The starting design was a nanobody of 119 residues directed at a carboxypeptidase-like regulatory domain-containing protein from an unclassified Pseudonocardia. All structures and binding outcomes here were computed, and none was measured.

Target sequence: MTLLQDPAPTLIGRVVDDGGAPVPGAHVTVLDDDGRQVDLAEVSTDGRFAVRGIPGSPVTVLVGGIGHEPVSERLYLDGRVSHRSFRLAARRLALTREPAGRPR

Starting nanobody: EVQLVESGGGVVQPGGSLRLSCAASGSIGSIIIMAWYRQAPGKQRELVALIFMGRLIKSADSVKGRFTISRVNAKDTVYLQMNSLRPEDTALYYCYMATFSRGKKRQYWGQGTLVTVSS

Computed backbone of the complex, before any changes:
């Protein structure tokens, strides 16, 4: 029981690359249905994350990491702990120039 | 202290177009979210469109096909191209940016730019 007396996370899991390794500096953002940020967490060095959502409503989960294609997923969180793993594909060098916040 | 500065609002006829722009007053670092929100008189603020790390993630159904959010790569600038404007698009439009680096998150809101679509 690692979260006694603090609000418990409602979504936990891992963020990994195509090879199953942790993605350095990955982050998980939770938006409510109105697009407001509910939570944002840094993914730990072993790839684990924990975030809170709004029970009983849909959320949009955004997962990103430098050098990787971001992922988004719409989830319904019901107040119980949900487990979800996200896989981030490496950004393709030759043909895709997606804005990642880096100047040209 | 960094501030977001919107521009491009104004009065336009139905069916017209406007382009809103928003720039940070200084460098704000590793931006992960850029978005536009709007608030019409008597209504709650609503999301118009949101980019996460350069990808369009979400836009309001009421603006799909008419509004396009974009960013300039190399700059901390976000645009909202608004076409086929309708009277119900009249609102105060707010720019929003969020950064995340080394466990530190920050959120920035602009002061808003008014768009009026007269019928």
């Amino acid at each position: 029981m690692t979260l006694l007396q603090d609000p418990a996370p409602t979504l936990i899991g891992r963020v990994v690359d195509d090879g199953g390794a942790p993605v350095p500096g990955a982050h998980v953002t939770v938006l409510d249905d109105d697009g407001r940020q509910v939570d944002l967490a840094e993914v730990s060095t072993d790839g684990r994350f924990a975030v809170r959502g709004i029970p009983g409503s849909p959320v949009t989960v955004l997962v990103g990491g430098i050098g990787h294609e971001p992922v988004s997923e719409r989830l319904y969180l019901d107040g119980r702990v949900s487990h979800r793993s996200f896989r981030l594909a490496a950004r393709r060098l030759a043909l895709t120039r997606e804005p990642a916040g880096r100047p040209r | 202290e960094v501030q977001l500065v919107e521009s491009g609002g104004g009065v336009v006829q139905p069916g017209g177009s406007l382009r809103l722009s928003c720039a940070a007053s200084g460098s704000i670092g590793s931006i992960i979210i850029m978005a536009w929100y709007r608030q019409a008189p008597g209504k709650q603020r609503e999301l118009v469109a949101l980019i996460f790390m350069g990808r369009l993630i979400k836009s309001a159904d009421s603006v799909k096909g008419r509004f396009t959010i974009s960013r300039v790569n190399a700059k901390d600038t976000v645009y909202l191209q608004m076409n086929s404007l309708r009277p119900e698009d009249t609102a105060l439009y707010y720019c929003y940016m969020a950064t995340f680096s080394r466990g530190k998150k920050r959120q920035y809101w602009g002061q808003g730019t008014l768009v009026t679509v007269s019928s």

Residues are numbered sequentially along each chain, not by an antibody scheme. The nanobody lay across the target's strands and neighbouring loops. In CDR2, F52 covered target H27, L62, V63, G64 and P70, with binder M53, R55 and I57 making contacts alongside it. I32 of CDR1 and F100 of CDR3 shared target H27 and L40, while framework Y37 and L47 met a target loop at G35. Each round edited the best design so far, called the reference.

Round 1 made F52M and G103H, after which the modelled interface was plausibly far less stable. The variant could not be placed reliably on the target. Binder F52 had spread its ring over the strands around target L62 and G64, whereas G103 in CDR3 only grazed target E42. A flexible methionine may have replaced that flat surface poorly, though losing the glycine could also have strained CDR3.

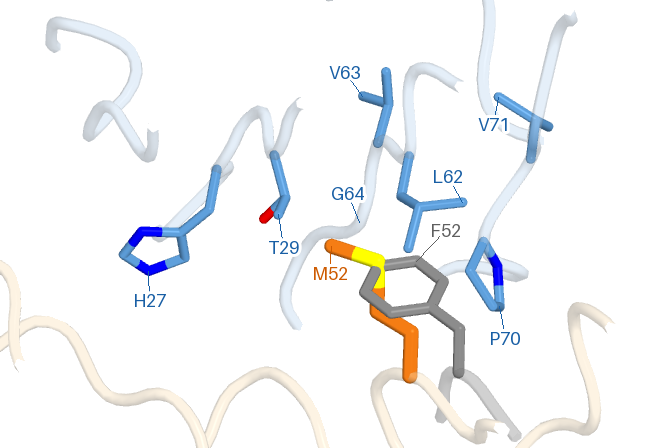
F52M beside target H27, L62, G64 and P70, with the old side chain gray, the new one orange and target residues blue. In every panel, a dashed line is a polar contact in that particular model; the text goes by what most predictions agree on, which may be fewer bonds.

Round 2 made L56F, Y96F and F100M. In silico, affinity improved, and the variant became the reference. In CDR2, L56 had made no lasting contact, but F56 reached target L62, P70 and S72. In CDR3, F96 settled against target Q37, which the tyrosine had only brushed, and M100 kept the contacts with target H27, L40 and E42 while adding A41. Binder L47 also gained a backbone hydrogen bond with target D34, and binder Q107 a hydrogen bond to target Q37. Closer packing probably helped, but no one edit could be credited.

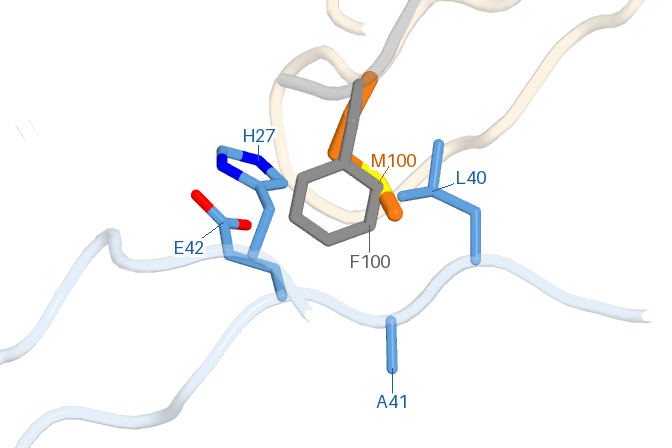
F100M beside target H27, L40, A41 and E42, with the old binder laid onto the new pose.

Under A98H and R106E in round 3, predicted affinity moved upward, and both CDR3 edits were carried forward. A98 had scarcely reached target Q37 and L40. Histidine, which offers both polar atoms and a flat ring, hydrogen-bonded to Q37 and rested against L40. Binder Q107 lost its own bond to Q37, while binder K105 gained one to the backbone of target L40. Position 106 stayed clear of the target throughout, so H98 was the likelier contributor, though it was not tested alone.

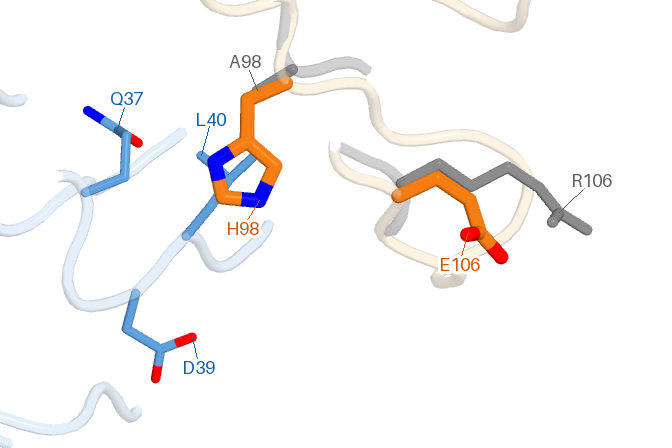
A98H and R106E, shown with target Q37, D39 and L40.

In round 4, the computed effect of I32L and F52W on binding was strongly negative. No dependable binding position emerged. Binder I32 had lain against target H27 and L40, and F52 against target H27, T29 and L62 to G64. Both replacements were still hydrophobic, but leucine branches at a different carbon and tryptophan is larger, which suggested that shape mattered at one or both sites.

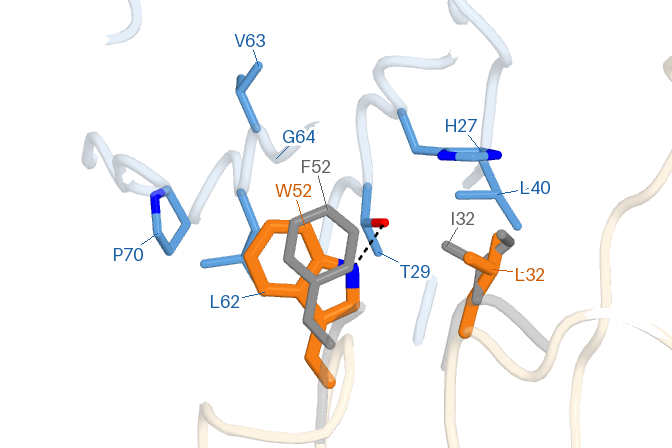
F52W and I32L among target H27, T29, L40, L62 and G64.

Round 5 made I32M, I33L and F56M, leaving the predicted interface much less stable. Binder M32 kept target H27 but lost L40. Its CDR1 neighbour I33 had touched target T29 and Q37, whereas L33 merely skimmed target L62. Binder M56 gave up L62 and lay along target P70, V71 and S72. Binder L50 and K58 also lost target L31, and new contacts elsewhere evidently did not compensate. The isoleucines may have seated CDR1 better than their replacements did.

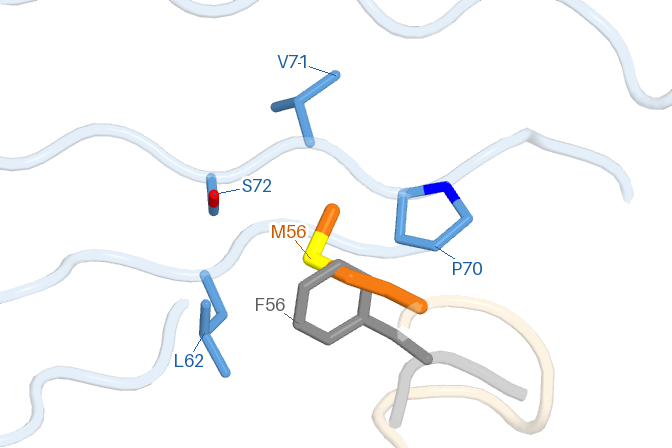
F56M beside target L62, P70, V71 and S72.

Round 6 made I32H, F56G and M100A, and in silico affinity fell far below the reference. The model found no convincing complex. Binder I32 and M100 had both covered target H27 and L40, and these edits made one more polar and cut the other to a methyl group. Glycine also removed the ring that had met target L62, P70 and S72. So much lost hydrophobic surface was a plausible cause.

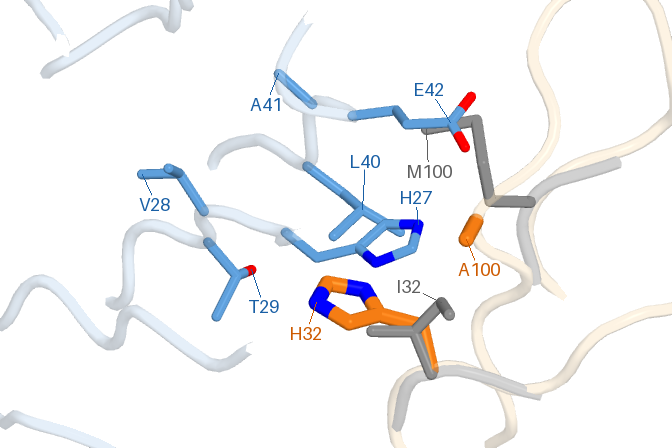
M100A and I32H near target H27, L40 and E42, with the variant laid onto the earlier design's pose.

Under F96Y, H98A and K105Q in round 7, modelled affinity dropped sharply. The variant's placement was uncertain. The first two edits restored starting residues where binder F96 and H98 had engaged target Q37. In the reference, binder K105 formed a salt bridge with target D39 as well as its bond to the L40 backbone, and neutral glutamine could not supply that charge. CDR3 had probably lost several supports at once.

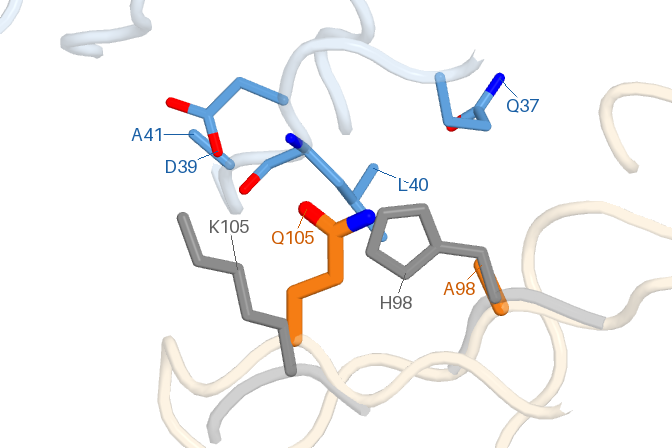
K105Q and H98A near target Q37, D39 and L40, with the variant laid onto the earlier design's pose.

In round 8, the predicted effect of R55V, F56L and K104R was positive, and this variant became the reference. Binder R55 had sat close to target R91, bringing two positive charges together. Valine removed that pairing while touching both R91 and P70. Position 56 returned to leucine, which now contacted target L62 and P70 but not S72, and binder F52 regained target P70. Position 104 in CDR3 made no persistent contact with either side chain. Relief of charge repulsion was a reasonable, though unisolated, explanation.

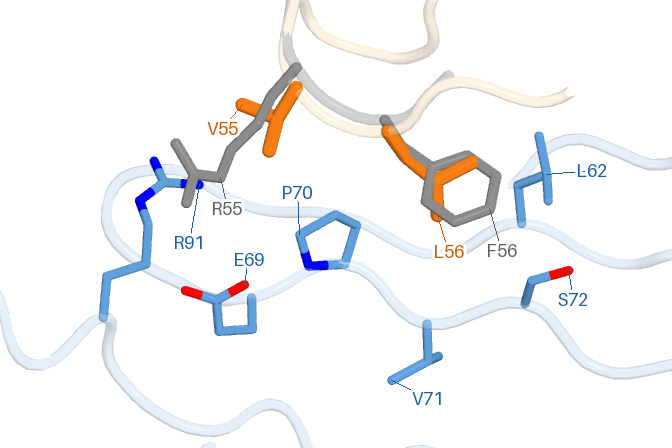
F56L and R55V beside target L62, P70, S72 and R91.

After I32S and F96L in round 9, the computed interface was plausibly much less stable. The small, polar S32 no longer held target H27 or L40, and L96 fell away from target Q37. Binder Y37 and L47 also lost contacts with the target loop from D34 to R36. The loosening thus reached the framework, suggesting that the edited side chains had helped seat the whole domain.

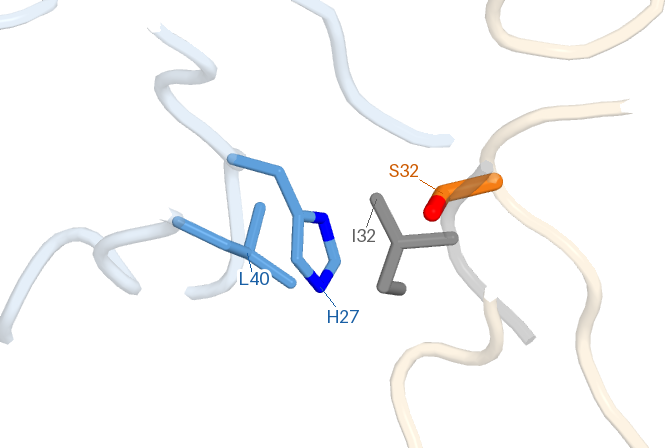
I32S beside target H27 and L40.

Round 10 made H98D, M100H and K105F, and in silico affinity declined steeply. No trustworthy arrangement was found. Aspartate replaced the ring that had met target Q37 and L40, putting a negative charge in the vicinity of target D39. Histidine was a stiffer, more polar substitute for binder M100 along target L40 to E42. Phenylalanine removed binder K105's like-charge pairing with target R52, but also its salt bridge to D39. Any of these could have contributed.

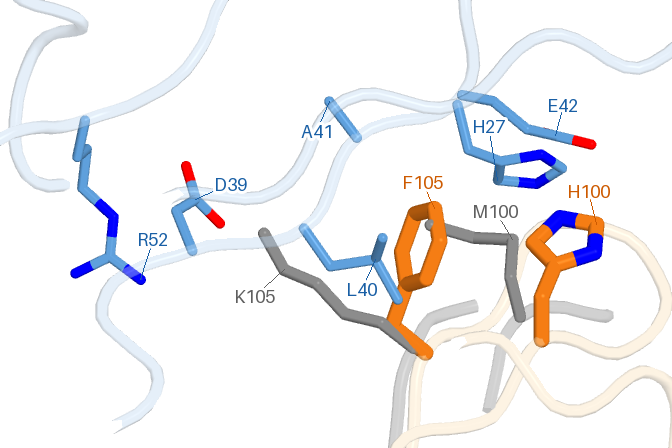
M100H and K105F near target H27, D39, L40, E42 and R52, with the variant laid onto the earlier design's pose.

Under I33E, L50I and F96M in round 11, predicted affinity moved far downward. The model could not settle on a complex. Binder I33 had rested on target T29, L50 of CDR2 on target L31, and F96 on target Q37. Placing a charge at a packed position may have been costly, but the two hydrophobic swaps also changed shape and could not be cleared.

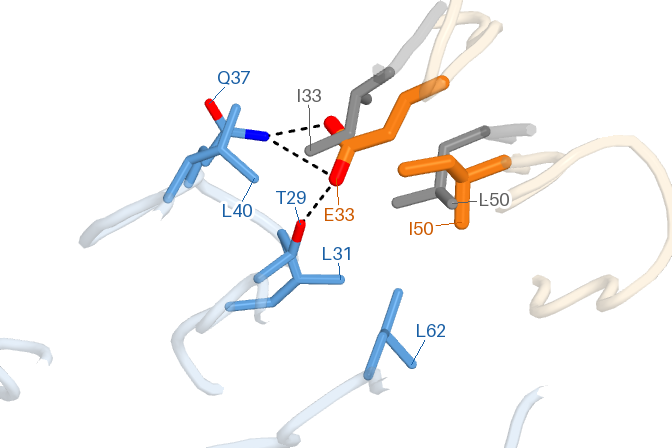
I33E and L50I among target T29, L31, Q37, L40 and L62.

In round 12, the modelled effect of V55R and H98A was heavily negative. Both restored starting residues. Binder R55 formed a salt bridge with target E69 but again lay close to target R91. Binder A98 lost the hydrogen bond to target Q37 and the contact with L40, and binder F96 lost Q37 too. The new salt bridge did not rescue the design, and the result supported keeping V55 and H98 without separating their contributions.

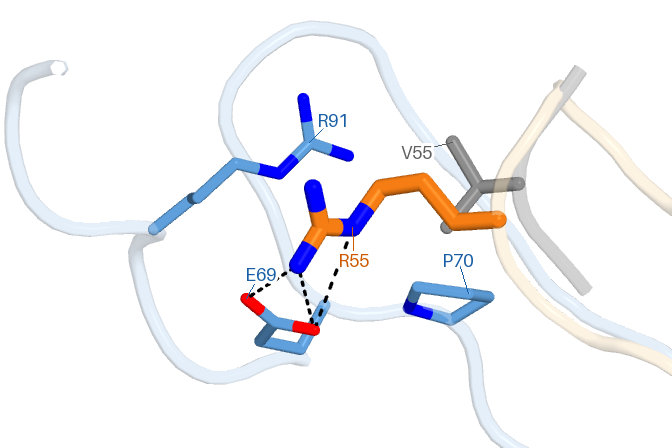
V55R beside target E69, P70 and R91.

Round 13 made L50Y, L56Y and F96M, after which the predicted interface was far less stable. The binding position was left unresolved. Binder L50 had met target L31, and L56 had met target L62 and P70, all nonpolar partners. Tyrosine added bulk and a hydroxyl at both sites, while methionine replaced the ring against target Q37. Since phenylalanine had been accommodated at 56, a ring there was not in itself a sufficient explanation.

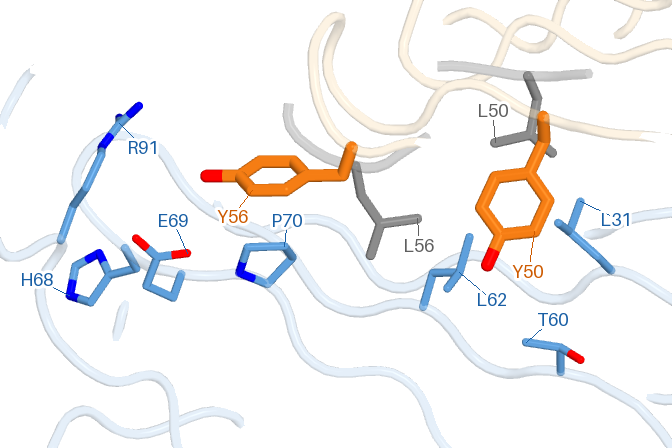
L56Y and L50Y near target L31, L62, P70 and R91.

Round 14 made M53A, V55H and T99W. In silico, affinity sank well below the reference, and the complex could not be modelled with confidence. Binder M53 had lain over target G64 and G65, where the absence of side chains leaves backbone exposed for a long residue to cover. Alanine probably could not reach it. Histidine brought a polar ring toward target P70 and R91, and tryptophan added considerable bulk at a CDR3 position that had only grazed target L40.

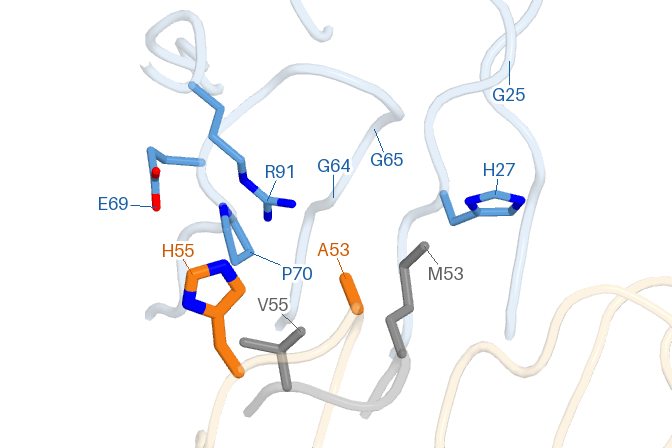
M53A and V55H near target G64, G65, P70 and R91.

Under M53T and H98R in round 15, computed affinity moved downward, a plain loss but not a severe one. The shorter T53 left target G64 and G65 and only brushed H27 and P70. Binder R98 kept the hydrogen bond to target Q37 and the contact with L40, which may have limited the damage. Binder F52 and K105 gained some packing, but binder Y37 lost its packing against target G35 and R36, and binder L50 lost target L31.

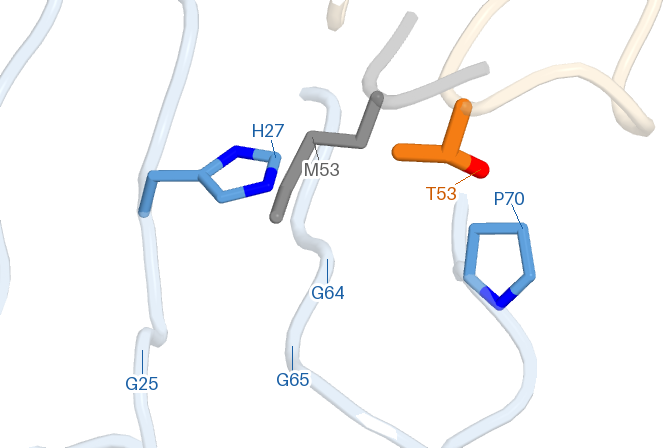
M53T beside target H27, G64, G65 and P70.

In round 16, the predicted effect of L50I and G103P was strongly negative. No reliable placement was obtained. Isoleucine shifted the branch point of the side chain facing target L31. Binder G103 had hardly touched target E42, so its contacts explained little, but proline may have restricted a backbone shape that CDR3 needed.

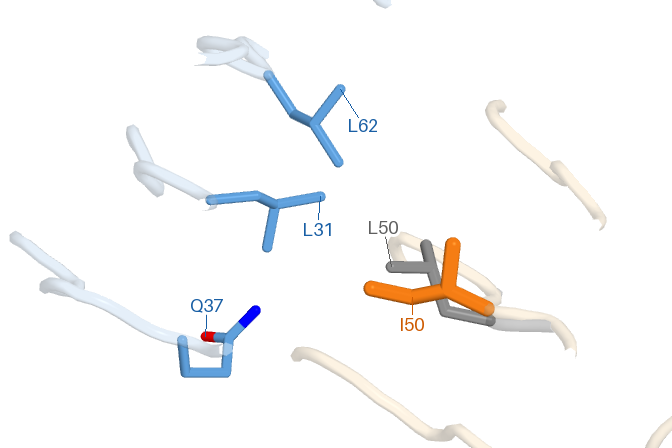
L50I near target L31, Q37 and L62, with the variant laid onto the earlier design's pose.

The best design overall was the reference from round 8. It was predicted to bind far better than the start, with a confidently modelled interface. It carried R55V, Y96F, A98H, F100M, K104R and R106E, and position 56 had returned to its original leucine.

Final nanobody: EVQLVESGGGVVQPGGSLRLSCAASGSIGSIIIMAWYRQAPGKQRELVALIFMGVLIKSADSVKGRFTISRVNAKDTVYLQMNSLRPEDTALYYCFMHTMSRGRKEQYWGQGTLVTVSS

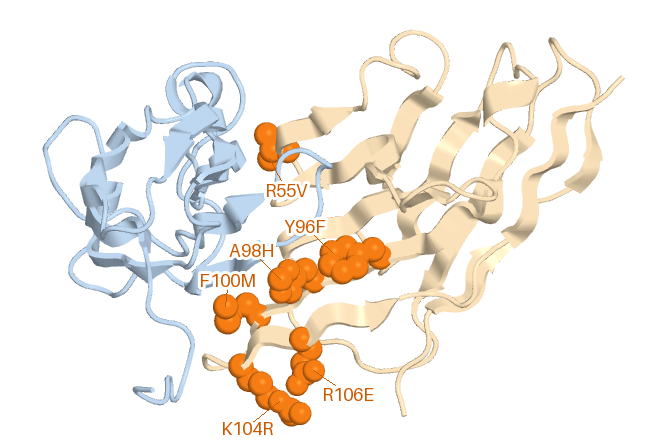
The whole final complex, with the target pale blue, the binder pale orange and side chains that differ from the start as orange spheres.

The predictions favored closely fitted hydrophobic cover of the target's strands. On the binder, that meant I32 and M100 over target H27 and L40, I33 on target T29, L50 on target L31, F52 across target L62 to G64, and the long M53 over target G64 and G65. Near target P70 and R91, they favored a small, uncharged residue such as valine at binder position 55, with leucine or phenylalanine beside it at 56.

The favored polar contacts were binder H98 bonding to target Q37, with binder F96 alongside, and binder K105 pairing with target D39 and the L40 backbone. Framework Y37, Q44, R45 and L47 held the target loop from D34 to R36. The predictions argued against positive charge near target R91, shortening binder positions 53, 98 or 100, replacing binder G103, and even conservative swaps at binder positions 32, 33, 50 and 52. Because every round combined edits, these preferences were better supported as a set than position by position.